Minibinder mutations against a Halobacteriales Roadblock/LC7 protein

The target was a Roadblock/LC7 domain-containing protein from Halobacteriales.

Target sequence: MPQLYPYRLTEFLHAQVGDGLRSVIYHDREGYEVVFVREDVDDFSETEIDNIVADLWANSYEQAIREDLRGQGPLNCSVWVFGEAIEMHFVADERQGVAVSLDTETFLAQNSFIRQCLGVAGVE

Starting binder: MKYAGLVKIFRAIVKRILRRIEQVIKSLEDSEKDERAMRVYSKAFEDIIELFTDLIKQDGSEEEIEEWEEAKEEAMEEFEELEEEFEEKAKEAQ

This is the structural model for those sequences.
């Protein structure tokens, strides 16, 4: 059973990408914790956090389902590349995960291979 | 922090699971592969029902407990309709 270390991950991300880090949210069966949120990110009203949490829970179950259906070993992380933000969801099981958000350009500056793949595929 | 709006969260999760079931039905091609996918999504639905039953019992307000019974019934009815639709389409594909 993987164990998640959201504070250690947050510290690492601050060191690697500085102001490019948008947020880190930990969630489990009992609740959630906003470990970090950048000041200009304003998604944490009660209504907005409910939507975020619902999405994270749903994704945790979808990752578990995909892992079971694909039979390719644990599915440890999902990454979504949006135009302005990258979202990464590290999932320990259906009930526990860490969601990380970065500025997209910050992520792509650290990942030249992925930037190249996006360019070749025609999605810039 | 404890989750707020447990029934709202439940409805959002179930909506995504049921949408995946709809996609299996819509693109049904190979009955064996599609039956396996249906089984896995059905299991996920059942697990979500069980999980939120426990969460609502533990942490739900009186208002949430009442709302939960309605939400659960609505979700169960939709799931049963999709199960019937899957069975009919799977038979037609053979």
């Amino acid at each position: 059973m993987p164990q998640l270390y959201p504070y250690r991950l947050t510290e690492f991300l601050h060191a690697q990408v500085g102001d490019g880090l948008r947020s880190v949210i930990y969630h489990d069966r009992e609740g959630y914790e906003v470990v970090f949120v950048r000041e200009d990110v304003d998604d944490f009203s009660e209504t907005e956090i409910d939507n975020i949490v619902a999405d994270l829970w749903a994704n945790s179950y979808e990752q578990a389902i995909r892992e079971d259906l694909r039979g390719q070993g644990p599915l440890n992380c999902s990454v979504w590349v949006f135009g302005e933000a990258i979202e990464m969801h590290f999932v320990a099981d259906e009930r526990q995960g860490v969601a990380v958000s970065l500025d997209t350009e910050t992520f792509l500056a650290q990942n030249s291979f992925i930037r190249q793949c996006l360019g070749v595929a025609g999605v810039e | 922090m404890k989750y707020a709006g447990l029934v709202k969260i439940f409805r959002a999760i179930v909506k995504r699971i049921l949408r995946r079931i709809e996609q299996v039905i819509k693109s049904l091609e190979d009955s064996e592969k599609d039956e396996r996918a249906m089984r896995v999504y059905s299991k996920a639905f059942e697990d979500i029902i069980e999980l939120f039953t426990d969460l609502i019992k533990q942490d739900g307000s009186e208002e949430e407990i009442e709302e939960w019974e309605e939400a659960k019934e609505e979700a169960m009815e939709e799931f049963e309709e999709l199960e019937e639709e899957f069975e009919e389409k799977a038979k037609e594909a053979q």

All structures and binding effects described here were computed, and none was measured.

The first mutant was I13→L + I48→M + L51→Y. Binder I13 had rested on target W57 and A58, I48 on target Y61, and L51 on target R29 and W57. Predicted affinity fell, and the starting design was kept. No reliable binding geometry emerged to show which mutation was responsible.

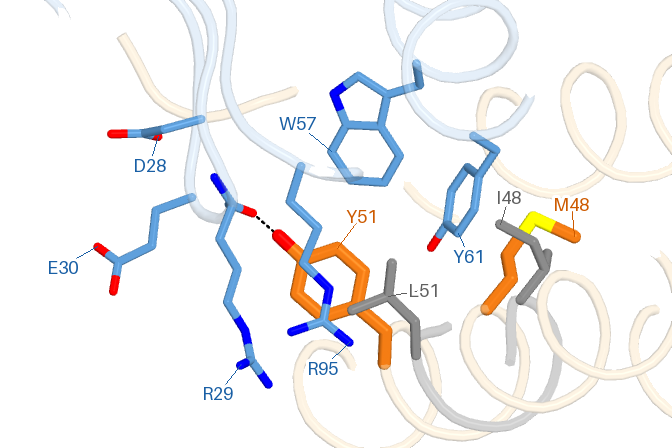
L51→Y + I48→M near target R29, W57 and Y61, with old side chains gray, new ones orange and target residues blue. Only one of the repeated predictions is pictured each time, with dashes for its possible hydrogen bonds; the text counts only contacts that most of the models share.

In K8→H + R20→N + V40→W, the original lysine touched target D50, the arginine paired with target E62 near R66, and the valine met target I65 and L69. This was a poorer predicted binder than the start and was dropped. Its placement was uncertain, so crowding by the bulky tryptophan was only one possible cause.

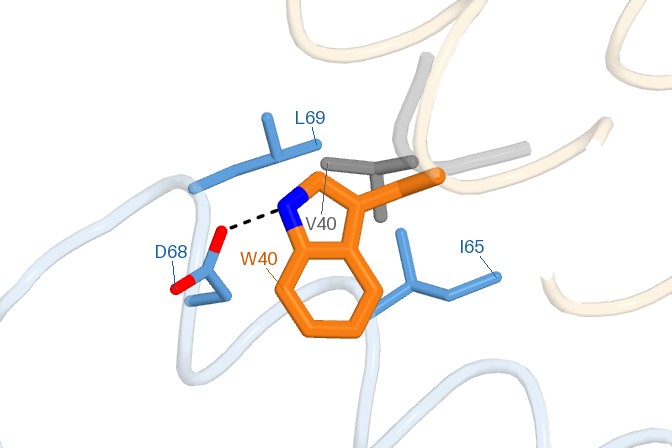
V40→W beside target I65, D68 and L69.

I13→V + A44→H changed the isoleucine over target W57 and A58 and an alanine against target I65. The predicted effect was positive, making this the best design so far. Binder V13 kept both contacts and added target Y61, while H44 lay against target A64 and I65 and hydrogen-bonded to D68. Binder I17 replaced V40 on target I65. Histidine plausibly suited this boundary between nonpolar and acidic surface, though neither mutation was tested alone.

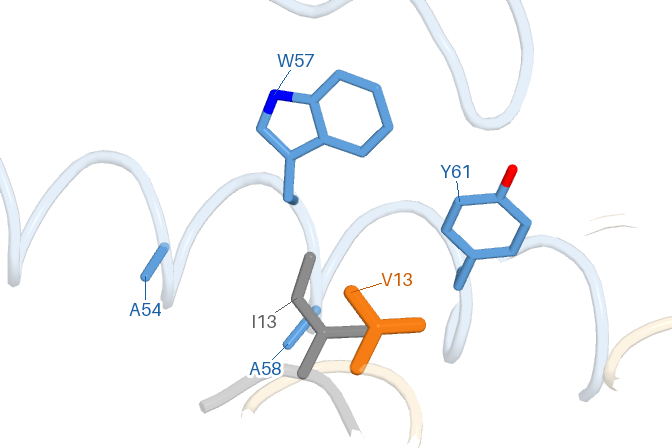
I13→V among target A54, W57, A58 and Y61.

Next came M1→W + I48→V. The methionine had lain against target Y32, sharing a backbone hydrogen bond with it, and the isoleucine had touched target Y61. The pair was predicted to be damaging and was set aside. Binder W1 spread over target Y26, D28 and G31 to E33, K2 took over the backbone bond, and V48 still reached target Y61. However, binder Y3 lost its bonds to the target backbone at D28 and G31, suggesting that the larger ring disturbed its neighbors.

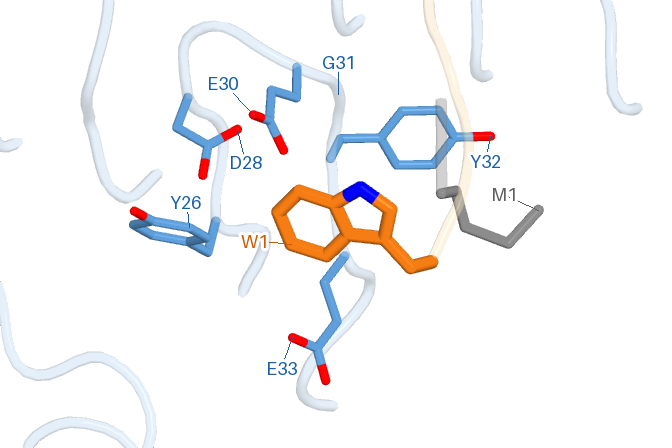
M1→W with target Y26, D28, Y32 and E33.

R36→L + S42→K replaced an arginine that touched target L69 and bonded to its backbone, and a serine with no lasting contact. Predicted affinity rose, and both mutations were carried forward. Neither new residue engaged the target steadily. Elsewhere, binder D47 gained a hydrogen bond to target Y61 and a salt bridge to R95, and binder V40 replaced I17 on target I65. The benefit may have been indirect, through the seating of the binder's second helix.

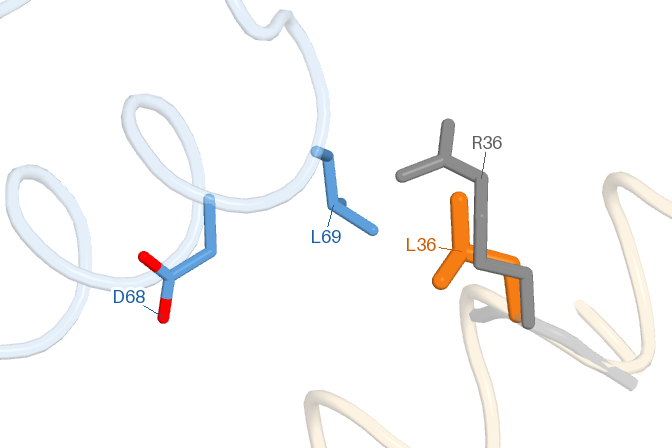
R36→L near target D68 and L69.

M1→L + K8→L + A90→V altered the methionine on target Y32, the lysine that touched target D50 and hydrogen-bonded to N51, and a third-helix alanine without a steady partner. The predicted effect was strongly negative, and the mutant was discarded. It could not be placed reliably, although leucine at position 8 would be unable to make lysine's side-chain hydrogen bond.

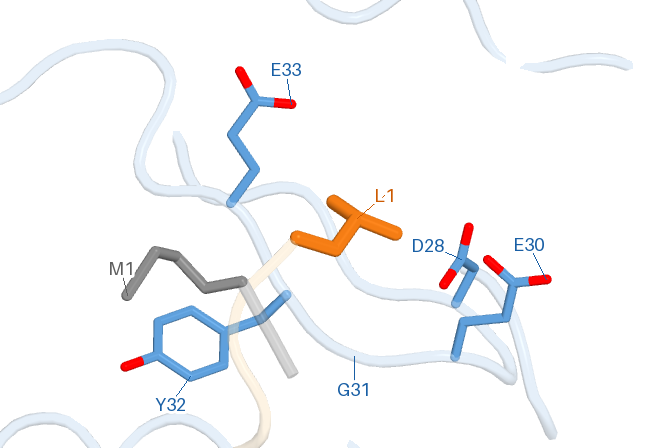
M1→L beside target E30, G31 and Y32.

Before I9→S + R20→H, the isoleucine covered target V53, A54 and W57, and the arginine formed a salt bridge with target E62. Predicted affinity fell sharply, so neither mutation was kept. There was no dependable model of the complex, but a small polar serine would probably cover that hydrophobic patch poorly.

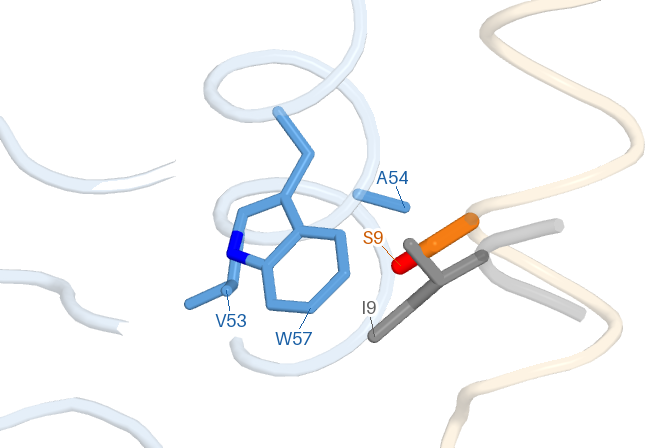
I9→S facing target V53, A54 and W57.

M1→F + Y3→W + H44→G involved three contact residues. Binder M1 lay on target Y32, Y3 hydrogen-bonded to target D28, G31 and W57, and H44 met target A64, I65 and D68. This much poorer predicted binder was rejected, and its contacts remained uncertain. Glycine removes the histidine's interactions and tends to destabilize helices, but the two larger terminal residues could also have mattered.

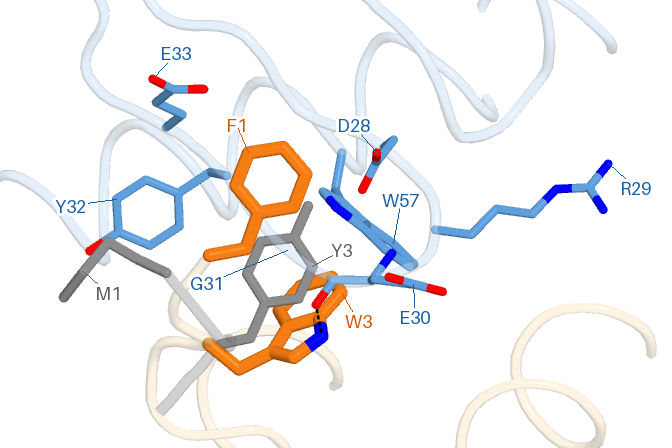
Y3→W + M1→F near target D28, G31, Y32 and W57.

With K2→R + V40→A + Y41→W, the residues replaced were a lysine grazing target E30 to Y32, a valine on target I65, D68 and L69, and a tyrosine on target I65. The combination was predicted to be very damaging and went no further. With no trustworthy placement, a worse fit around target I65 was only a conjecture.

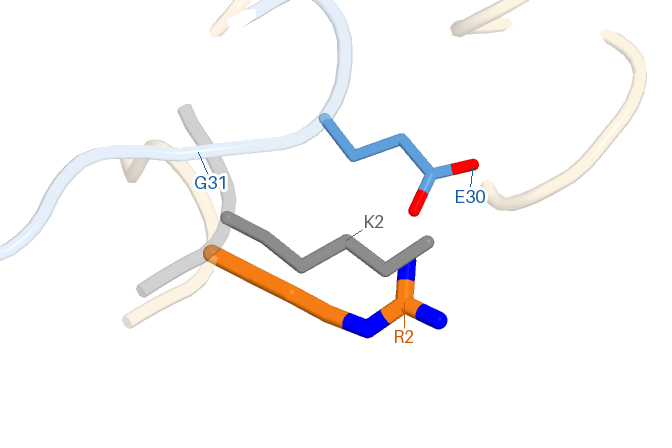
K2→R beside target E30 and G31.

A4→N + V40→I changed an alanine that brushed target D50 and the same valine on target I65, D68 and L69. Predicted affinity fell far below that of the best design so far, which stayed in place. Binder N4 hydrogen-bonded to target D50, and I40 kept target D68 and L69 while binder I17 took its place on I65. Binder D47 lost its links to target Y61 and R95, perhaps reflecting a shifted helix, though the contacts did not clearly explain so large a fall.

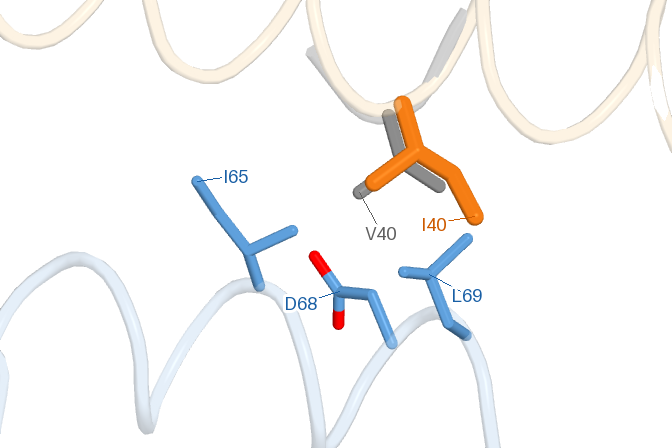
V40→I against target I65, D68 and L69.

R20→E + L51→Y + L55→F reversed the charge paired with target E62 and enlarged two leucines on target R29, the first of which also touched W57 and R95. The set was predicted to be tolerated, with essentially no change, and was not adopted. Binder Y51 kept its contacts and hydrogen-bonded to target R29, F55 met target W57, and E20 sat near the like-charged target E62. Either the salt bridge mattered little or the aromatic residues offset its loss.

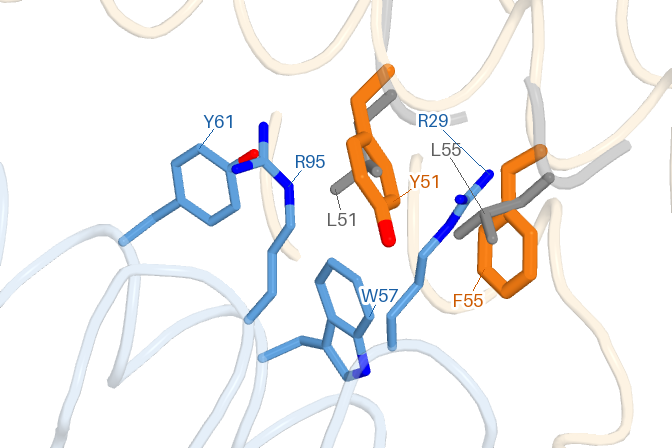
L51→Y + L55→F among target R29, W57, Y61 and R95.

In M1→L + R20→Q, the methionine had been on target Y32 and the arginine paired with target E62. A far poorer predicted binder resulted and was discarded. No convincing complex was obtained, leaving the cause unresolved.

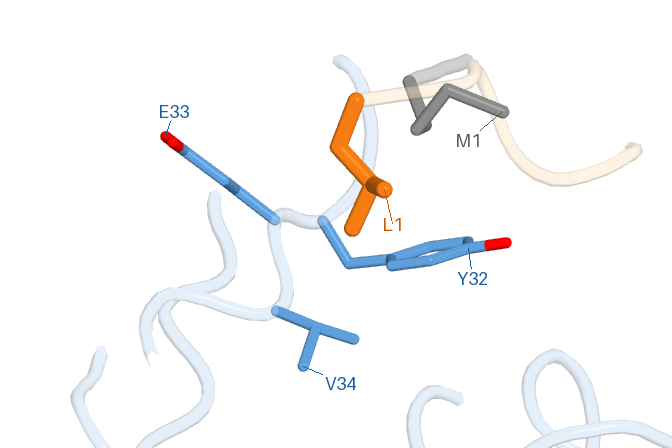
M1→L near target Y32, E33 and V34.

M1→L + A4→N combined the same change at target Y32 with replacement of the alanine skimming target D50. The predicted effect was negative, and the pair was dropped. Both new residues kept the old contacts, but binder D47 lost target Y61 and R95, and binder I17 replaced V40 on target I65. The same shifts had accompanied the earlier A4→N mutant, hinting at an indirect effect of asparagine in this background.

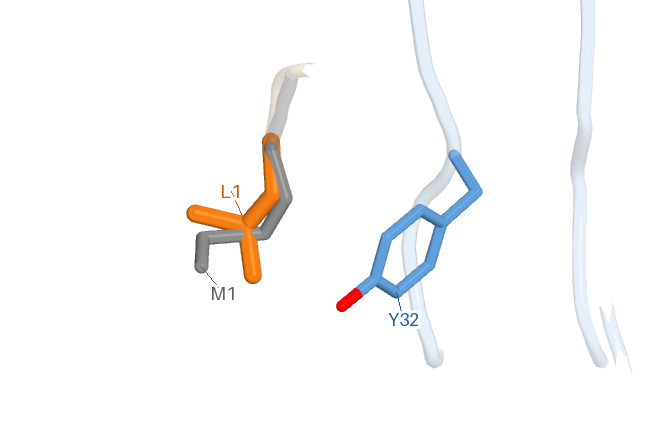
M1→L against target Y32.

K2→R + A12→L + D47→R followed. Binder K2 had grazed target E30 to Y32, A12 had sat on target A54, and D47 had bonded to target Y61 and R95 close to E94. Predicted affinity fell steeply, and none was retained. Binder R2 stayed marginal, L12 added target A58, and R47 paired with target E94. Meanwhile, binder V13 lost target W57 and R16 lost its salt bridge to target E62, so the larger residue at position 12 may have displaced the first helix.

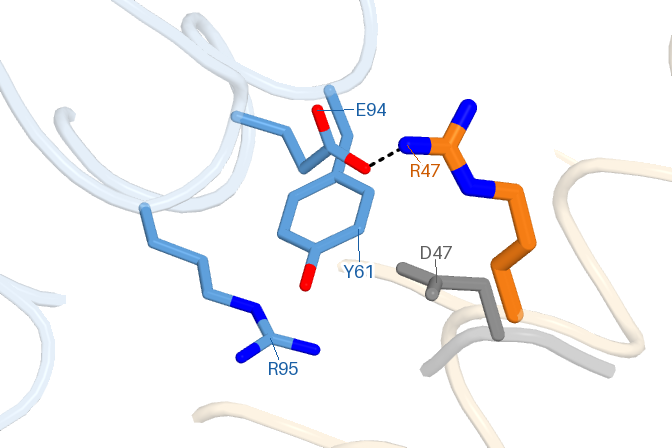
D47→R near target Y61, E94 and R95.

G5→N + D47→K + L51→D changed a loop glycine without steady contacts, the aspartate bonded to target Y61 and R95, and the leucine on target R29, W57 and R95. Predicted to be advantageous, this became the best design so far. Binder D51 now hydrogen-bonded to target Y61 and paired with R95, while binder K47 only brushed target E94 and N5 had no steady partner. Binder F52 and L55 gained target Y61 and W57, respectively. Moving the acid one helical turn may have preserved its polar role while allowing better packing.

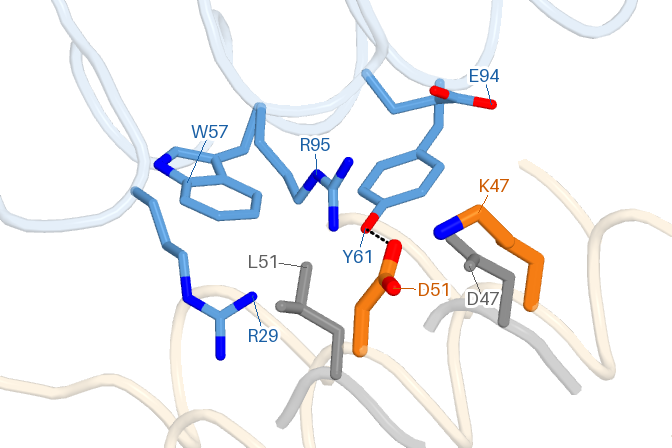
L51→D + D47→K with target Y61, E94 and R95.

In Y3→K + A4→N + D59→F, the tyrosine had nestled among target D28, E30, G31, Y32, V53 and W57, with hydrogen bonds to D28, G31 and W57. The alanine had grazed target D50, and the aspartate had no stable contact. This was a better predicted binder, and all three mutations were kept. Binder K3 made only glancing contact, but N4 bonded to the target backbone at D28 and R29, and F59 lay on target R29 and E30. Binder M1 gained target Y26, E30 and G31 while losing its backbone bond to Y32. Asparagine apparently inherited part of the tyrosine's role, which could explain why earlier N4 mutants fared differently.

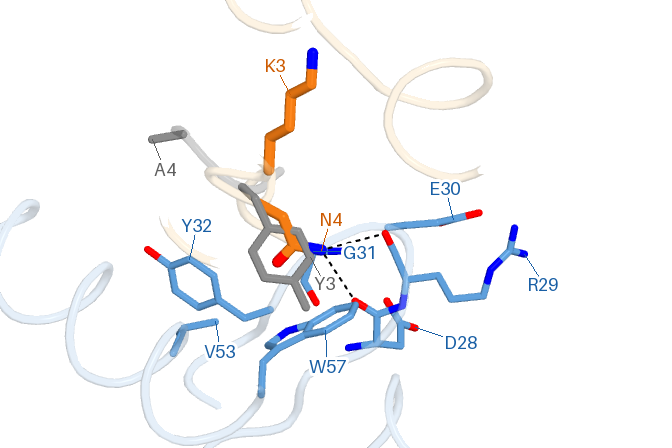
Y3→K + A4→N beside target D28, R29, G31 and Y32.

K8→Q + L55→R replaced the lysine at target D50 and N51 and the leucine on target R29 and W57. Predicted affinity fell, and the pair was not carried forward. Binder Q8 reproduced the lysine's contacts. Binder R55 kept the leucine's and bonded to target Y61, but brought positive charge near target R29, while binder V13 and F52 lost target W57. Repulsion and reduced hydrophobic packing may have outweighed a new salt bridge from binder D51 to target R29.

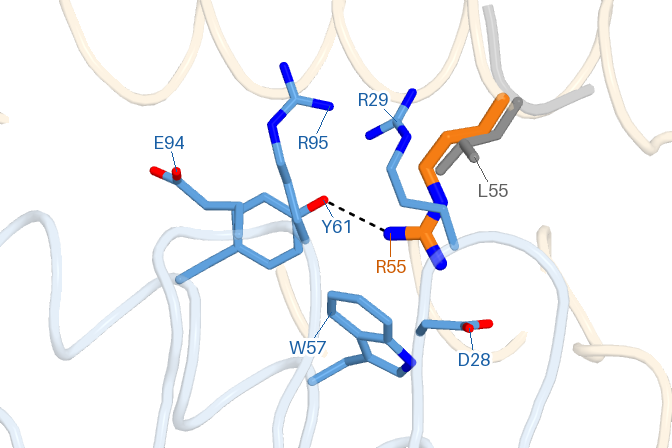
L55→R among target R29, W57 and Y61.

D51→P + F52→I + F59→H changed the aspartate bonded to target Y61, one phenylalanine on target W57 and Y61, and another on target R29 and E30. The predicted effect was strongly negative, and the mutant was rejected. Binder P51 touched target R95 but lacked the hydrogen bond, I52 and H59 scarcely reached the target, and L55 lost target W57. Reduced aromatic packing and a proline within the helix were both plausible causes.

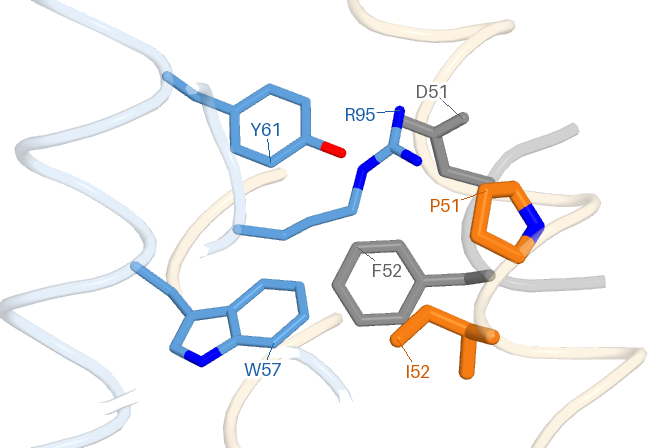
D51→P + F52→I near target W57, Y61 and R95.

The best design overall carried Y3→K + A4→N + G5→N + I13→V + R36→L + S42→K + A44→H + D47→K + L51→D + D59→F. It was a far better predicted binder than the start, with a confidently modelled interface.

Final binder: MKKNNLVKIFRAVVKRILRRIEQVIKSLEDSEKDELAMRVYKKHFEKIIEDFTDLIKQFGSEEEIEEWEEAKEEAMEEFEELEEEFEEKAKEAQ

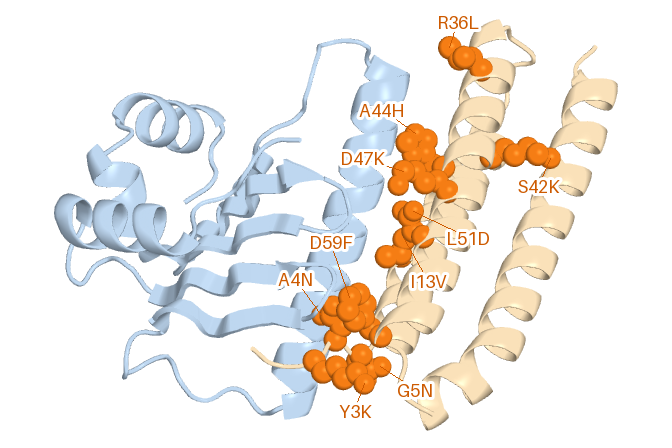
The final complex, with the target pale blue, the binder pale orange and side chains that differ from the start as orange spheres.

The predictions favored hydrophobic cover for the target helix at A54, W57, A58, Y61 and I65, supplied by binder I9, small A12 and V13, I17, Y41, I48, F52 and L55. Around this they favored polar partners: binder H44 and K43 for target D68, binder D51 for target Y61, binder K8 for target N51, and binder R16 for target E62. Binder R20 also paired with E62 but was replaceable in one combination. Along the target stretch from Y26 to Y32, the preferred arrangement had methionine at binder position 1, hydrogen bonds to the target backbone from K2 and N4, and phenylalanine at 59.

The predictions disfavored mutants that replaced binder M1 or V40, made position 9 polar, enlarged 12, shrank 52, put arginine at 55, or introduced glycine or proline into the second helix. Because every mutant combined mutations, these preferences applied to combinations and remained inferences for any single position.